The starting design was a nanobody modelled with all three CDR loops against a BrnT family toxin, lying across the target's strands and reaching a neighbouring helix. Every structure and binding effect described here was computed, and none was measured.

Target: MIKLIIKRIIWLEEFIEKIYLKHNVKQKEVYEILFGNTLYRFVEKGHRKNENIFVGLGKTPNERYLIVFFVYKKDGSVLVISARDMTKKEKKHYDNEK

Starting nanobody: QVQLVETGGGLVQTGGSLRLSCKASGRTDDIYFIGWFRQAPGKERDFVAKIFWIAGTTTYADSVKGRFTISRDNASNMVYLLMNNLKPEDTAVYYCAAIDFPGENTRSEKRYDYWGQGTQVTVSS

The predicted pose of the binder on its target:
Amino acid sequence: MIKLIIKRIIWLEEFIEKIYLKHNVKQKEVYEILFGNTLYRFVEKGHRKNENIFVGLGKTPNERYLIVFFVYKKDGSVLVISARDMTKKEKKHYDNEK
Amino acid sequence: QVQLVETGGGLVQTGGSLRLSCKASGRTDDIYFIGWFRQAPGKERDFVAKIFWIAGTTTYADSVKGRFTISRDNASNMVYLLMNNLKPEDTAVYYCAAIDFPGENTRSEKRYDYWGQGTQVTVSS
């Protein structure tokens, strides 16, 4: 089980707008996921050395199942690049692992 | 469920260029990776290149690095493999494949659940 220590979230305005407009996900909900009881999965190495791309799967207090895509930096900072509702397959995996 | 269709294969001389296309349809928002694999007669499918759907990060097999370029057109759900400086050993059936679930081993063919029909590339001397 992967454990990540997330110290802060870095936001780029374009990603905030994209996530809200395309997926109806607010920054508040991303914070609820990443600082809640989150299941992390490695996806790929990032463009920069020592930066990896992960997903965080979690459930908001309002029972919304979300998946957050982010770059994890060595210093514990996170750049959120996307977030959306889980697919059925992702939800089943999350429920089975939690 | 994701459907993939390859096009663009053909016969080309050594040193030539060819561009393969992969059209993705269905639940394309579920895609994590699109990859290209190739299979020469009597051999296993070999990894060629992959692209991370969300971020556009690319990875290449050592044998094609510097000669092949994988790219994506977000508007059309098309993935391309531009193959330059082709060699006879690049002769193979090329397959487009997709992963719709996060995890490791994304260069392994067994990781990919969705596959196109394949397109033949033949490089003559």

Numbering is sequential along each chain, not an antibody scheme. The binder's Tyr32 and Phe33 (CDR1) and Phe52 and Ile54 (CDR2) covered a mostly hydrophobic strand surface that included the target's Val43, Ile53, Phe69 and Ile81. In CDR3, Phe101 leaned on the target's helix and Pro102 on its strands. Salt bridges joined the binder's Lys50 to the target's Glu44, and its Asp100 and Asp113 to the target's Lys89.

Trial 1 was D30E+F52N+I54V. Asp30 had rested on the target's Thr87, Phe52 on its Val43 and Ile53, and Ile54 on its Phe69, Ile81 and Ser82. The combination was expected to hurt, and no reliable binding pose emerged. Shrinking two hydrophobic side chains probably left the strands poorly covered, though no single replacement could be blamed.

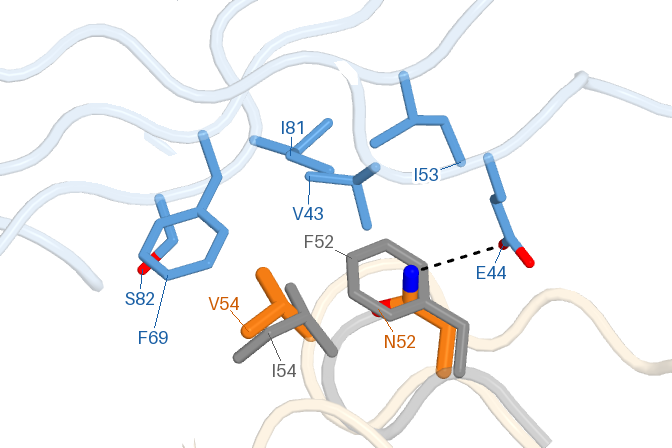
F52N and I54V beside the target's Val43, Ile53, Phe69 and Ile81, with old side chains gray, new ones orange and target residues blue. In every panel, a dashed line is a polar contact in that particular model; some don't hold up in repeat predictions, and the text doesn't count them.

In trial 2, G103I replaced a CDR3 glycine that only grazed the target's Arg41, Phe42 and Val43. The predicted effect was negative, and the complex could not be modelled with confidence. Glycine allows close approaches and backbone angles that a branched isoleucine may have prevented.

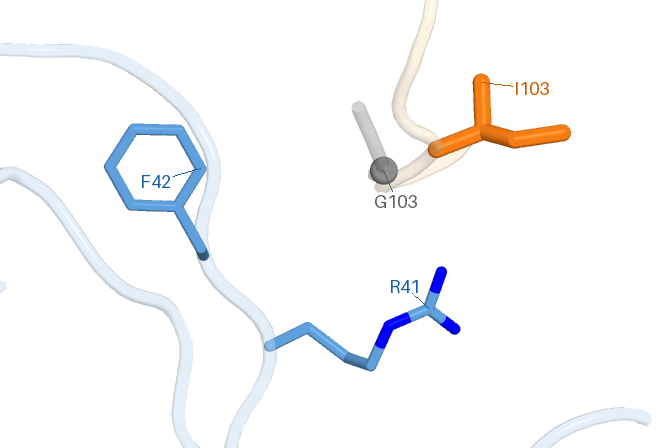
G103I with the target's Arg41 and Phe42.

Trial 3, F33H, changed a ring lying against the target's Val43 and Glu44. This was expected to help, and it became the running best. Histidine kept both contacts, while the binder's Phe52 and Thr57 gained packing on Glu44, and its Tyr32 on the target's Glu90. A polar ring plausibly made a better neighbour for a carboxylate, although no new hydrogen bond appeared.

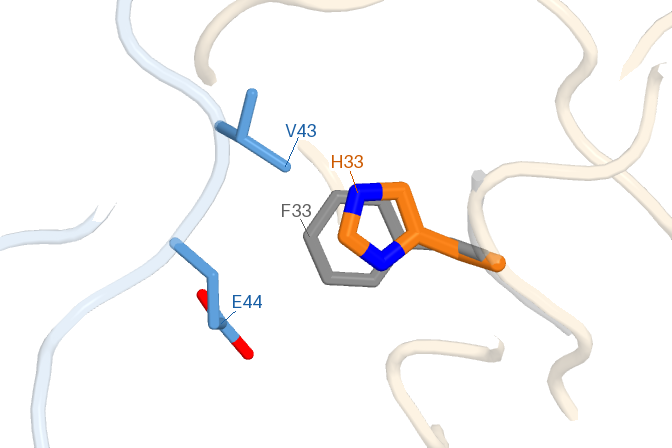
F33H with the target's Val43 and Glu44.

Trial 4 added F101L+E104V to that design. Phe101 had lain along the target's Lys89, Glu90 and His93, and Glu104 against its Phe42. The pair was expected to hurt. Val104 still touched Phe42, but Leu101 no longer reached His93, suggesting that leucine covered the helix less well than a flat ring.

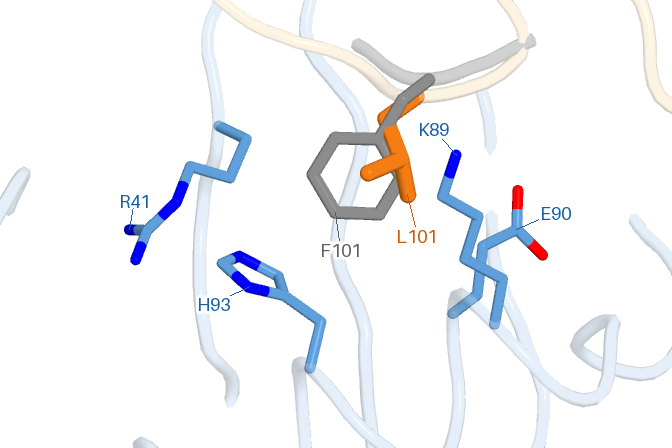
F101L with the target's Arg41, Lys89, Glu90 and His93.

Next came trial 5, T58P+G103N+E104Q. In the running best, Thr58 brushed the target's Lys45, Gly103 made a backbone-to-backbone hydrogen bond with its Phe42, and Glu104 leaned on that same residue. The predicted effect was negative. None of the new residues held a steady contact, and the binder's Pro102 left the target's Arg41. A new salt bridge from the binder's Asp29 to the target's Lys22 did not compensate. Losing glycine may have displaced CDR3, but proline could also have disturbed CDR2.

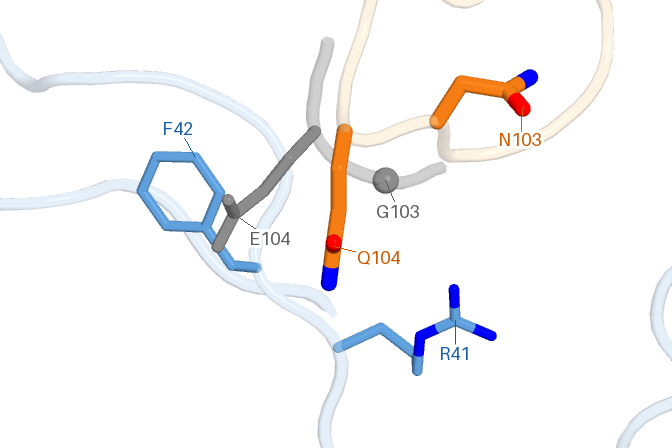
G103N and E104Q with the target's Arg41 and Phe42.

Trial 6 made E104T alone, at the position resting on the target's Phe42. It was expected to make little difference, and the running best stayed. Threonine kept the contact, so glutamate's charge and length seemed dispensable.

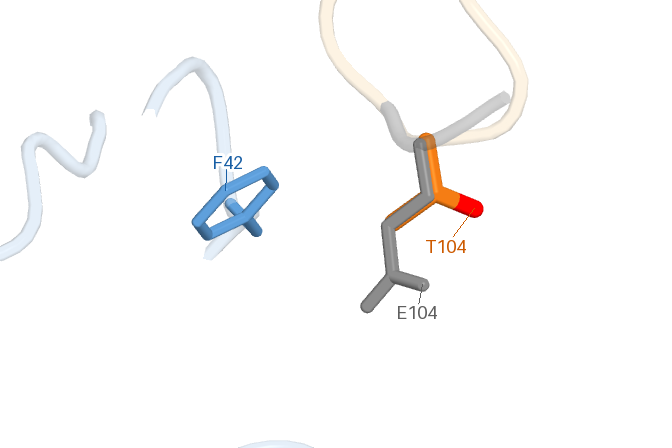
E104T with the target's Phe42.

In trial 7, F101Y put a hydroxyl on the ring that met the target's Lys89, Glu90 and His93. The replacement was expected to hurt. Tyrosine retained Lys89 and His93 but lost Glu90, perhaps because the ring shifted to accommodate the added group.

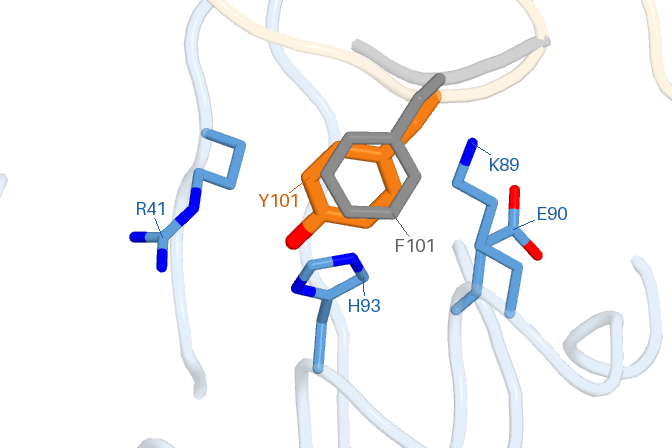
F101Y with the target's Arg41, Lys89, Glu90 and His93.

Trial 8, F52Y, made the same substitution in CDR2, where Phe52 now sat among the target's Val43, Glu44, Ile53 and Phe69. The predicted effect was strongly negative, with no dependable pose. This mostly nonpolar site probably offered a hydroxyl neither room nor a suitable partner.

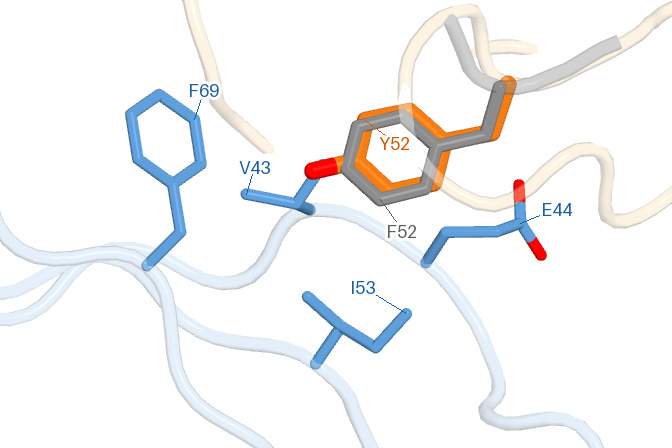
F52Y with the target's Val43, Glu44, Ile53 and Phe69.

For trial 9, A55I+E104P replaced an alanine just within reach of the target's Ile53 and Ile81, along with the glutamate on its Phe42. Together they were expected to hurt. Ile55 settled against the target's His47 and Ile53 and made a backbone hydrogen bond to His47, while Pro104 lost Phe42. Proline's constraint on CDR3 may have outweighed those gains, though neither replacement was tested alone.

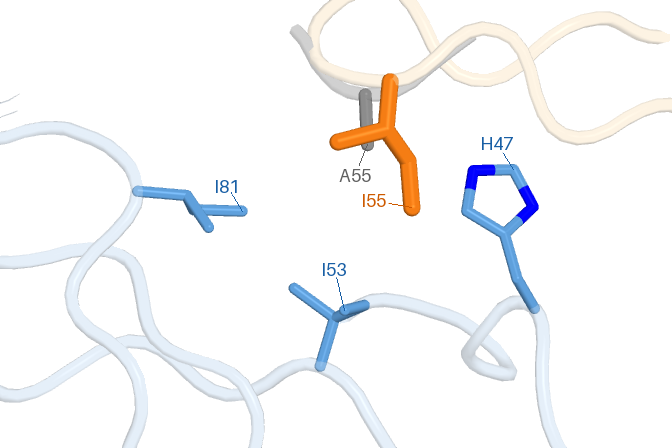
A55I with the target's His47, Ile53 and Ile81.

Trial 10 was Y32I+P102N. Tyr32 had packed against the target's Val43, Phe69 and Glu90 and hydrogen-bonded to Glu90. Pro102 had touched the target's Arg41 and Val55, with a backbone hydrogen bond to Arg41. The pair was expected to hurt badly, and no convincing pose remained. Isoleucine could supply neither tyrosine's ring nor its hydroxyl, and asparagine probably suited the surface around Val55 poorly.

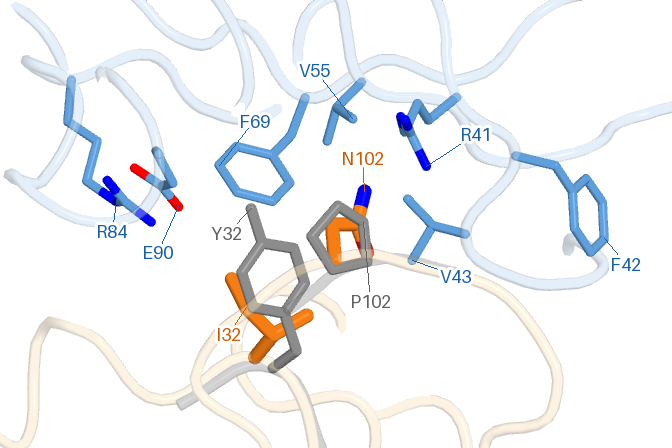
Y32I and P102N with the target's Arg41, Val43, Val55, Phe69 and Glu90.

In trial 11, D30R+F52H+F101M changed the aspartate on the target's Thr87, the ring over its Val43 and Ile53, and the ring along its helix. The prediction showed a large negative effect and no trustworthy placement. Histidine was the third more polar residue at position 52 to accompany a lost pose, although the other two replacements may have contributed.

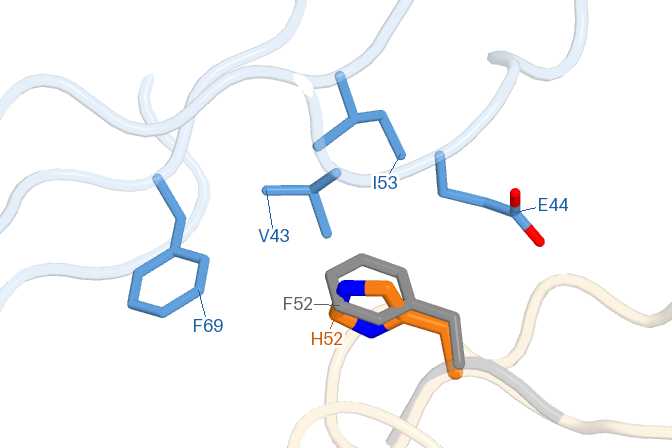
F52H laid onto the earlier design's pose, with the target's Val43, Glu44, Ile53 and Phe69.

Trial 12, F101L+G103E, removed the ring on the target's Lys89, Glu90 and His93, and the glycine bonded to its Phe42 backbone. This was expected to hurt greatly, and the binder found no reliable position. Leucine at 101 had still allowed a pose in trial 4, so losing the glycine probably added to the damage.

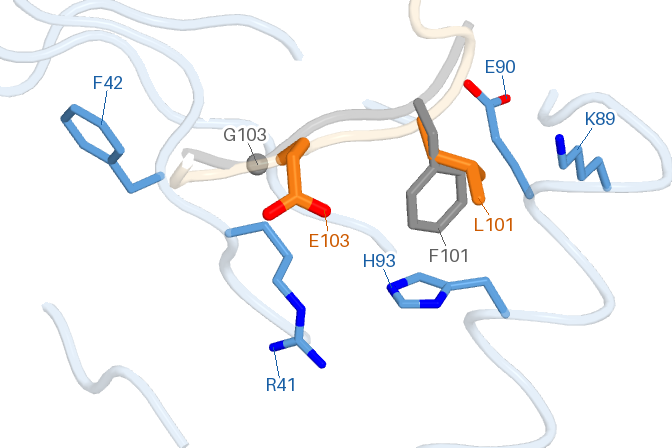
F101L and G103E with the target's Arg41, Phe42, Lys89, Glu90 and His93.

Trial 13 combined Y32A+A55S+D100A. Tyr32 had spanned the target's Val43, Phe69 and Glu90, Ala55 had skimmed its Ile53 and Ile81, and Asp100 had paired with its Lys89. The predicted effect was heavily negative, again without a credible pose. Removing a large ring, its hydrogen bond and a salt bridge at once was the likely cause, but their shares were unknown.

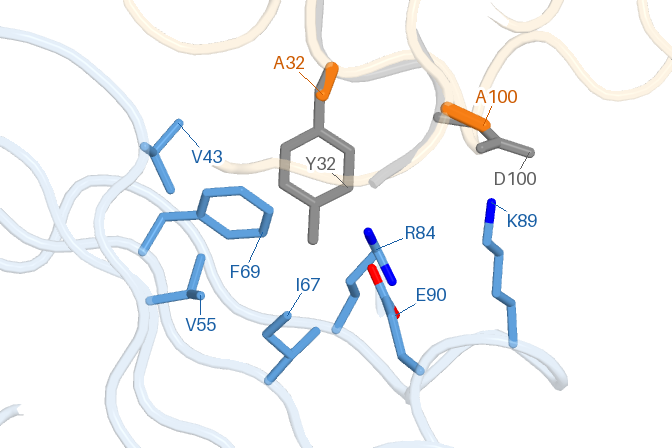
Y32A and D100A laid onto the earlier design's pose, with the target's Val43, Phe69, Lys89 and Glu90.

Trial 14 introduced P102W+K110E. Pro102 had contacted the target's Arg41 and Val55, whereas Lys110 had no lasting target contact. The predicted effect was positive, and both were carried forward with F33H as the running best. Trp102 kept both partners and also reached the target's Leu57, Ile67, Glu90 and His93, while Glu110 stayed clear. The large ring probably filled space between strands and helix that proline had left open, though a contribution from the charge reversal could not be excluded.

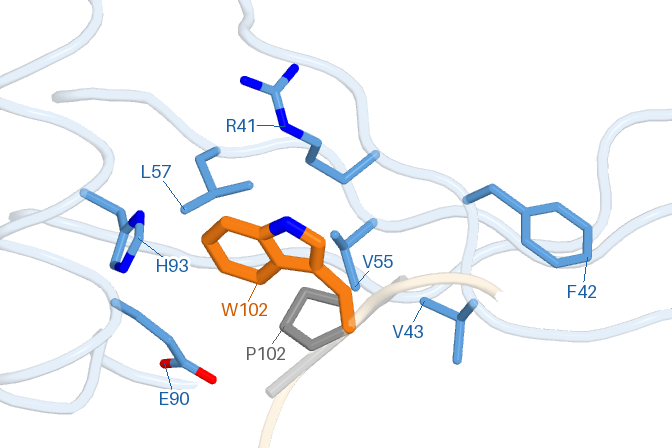
P102W with the target's Arg41, Val55, Leu57, Glu90 and His93.

Trial 15 applied D30S+W102F+R107T to the new running best. Asp30 had lain on the target's Thr87, Trp102 had spanned strands and helix, and Arg107 had made no steady contact. The set was expected to help, and all three entered the running best. Phe102 kept the target's Arg41, Val55, Leu57 and His93 but gave up Ile67 and Glu90. Ser30 only grazed the target's Arg84 and Thr87, and Thr107 remained free.

Elsewhere, the binder's Asp29 and Thr57 gained hydrogen bonds to the target's Arg84 and Lys45, respectively, while its Gly103 and Glu104 lost hold of the target's Phe42. A smaller ring may have let the binder settle differently, but these mixed changes did not clearly explain the gain.

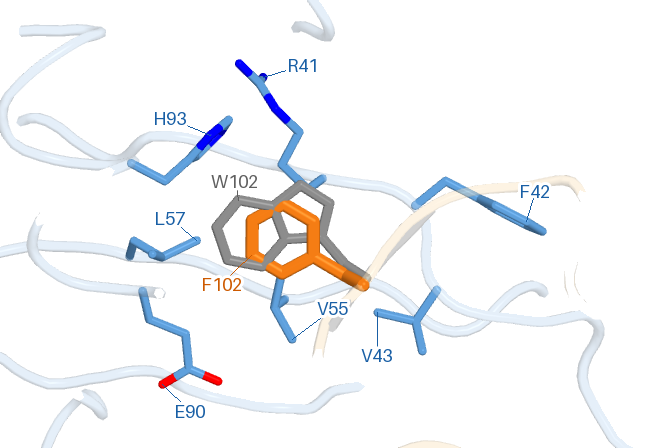
W102F with the target's Arg41, Val55, Leu57, Glu90 and His93.

Trial 16 was D29Q+T57L. Asp29 had a backbone hydrogen bond to the target's Arg84, and Thr57 lay along its Lys45, Gly46 and His47, bonding to the Lys45 backbone. The predicted effect was about neutral, so the running best stood. Both bonds disappeared, but Leu57 packed against the target's His47 and Ile53, and the binder's Gly103 and Glu104 regained the target's Phe42. The gains and losses may have cancelled.

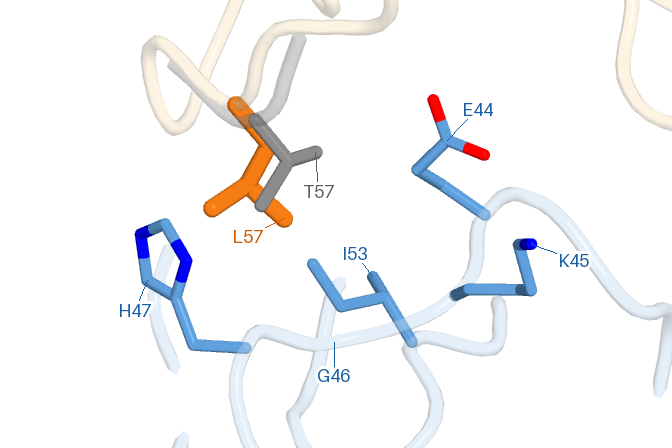
T57L with the target's Lys45, Gly46, His47 and Ile53.

The overall best came from trial 15 and carried D30S+F33H+P102F+R107T+K110E relative to the start. It had a confidently modelled interface and was predicted to bind far better than the starting design.

Final nanobody: QVQLVETGGGLVQTGGSLRLSCKASGRTDSIYHIGWFRQAPGKERDFVAKIFWIAGTTTYADSVKGRFTISRDNASNMVYLLMNNLKPEDTAVYYCAAIDFFGENTTSEERYDYWGQGTQVTVSS

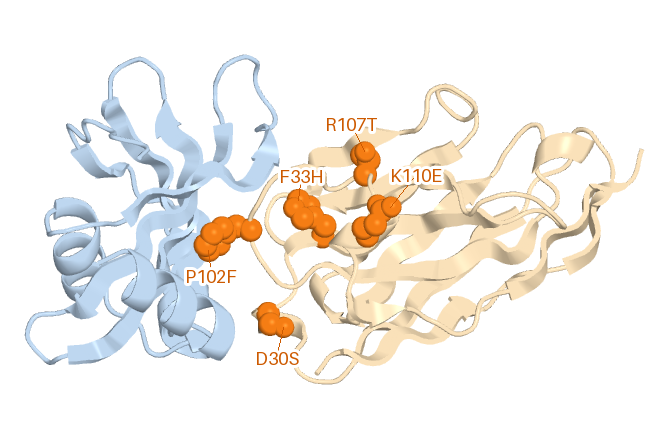
The whole final complex, with the target pale blue, the binder pale orange and side chains that differ from the start as orange spheres.

For this target, the predictions favored hydrophobic cover over the strands: the binder's Phe52 on the target's Val43 and Ile53, Ile54 on its Phe69 and Ile81, and Tyr32 on its Val43 and Phe69, with a hydrogen bond to Glu90. In CDR3, they favored phenylalanine at 101 against the target's helix and an aromatic ring at 102 reaching its Val55, Leu57 and His93, with phenylalanine in the best combination. Histidine was preferred to phenylalanine at binder position 33, beside the target's Glu44. The best design also kept the salt bridges from Lys50 to the target's Glu44 and from Asp100 and Asp113 to its Lys89, though none was tested alone.

The predictions argued against a more polar residue at binder position 52, a hydroxyl on the ring at 101, and replacing Gly103. Smaller side chains at 32 and nonaromatic ones at 101 also looked unfavorable, although they were only tried in combinations. Positions 29, 57 and 104 appeared to leave some room for variation.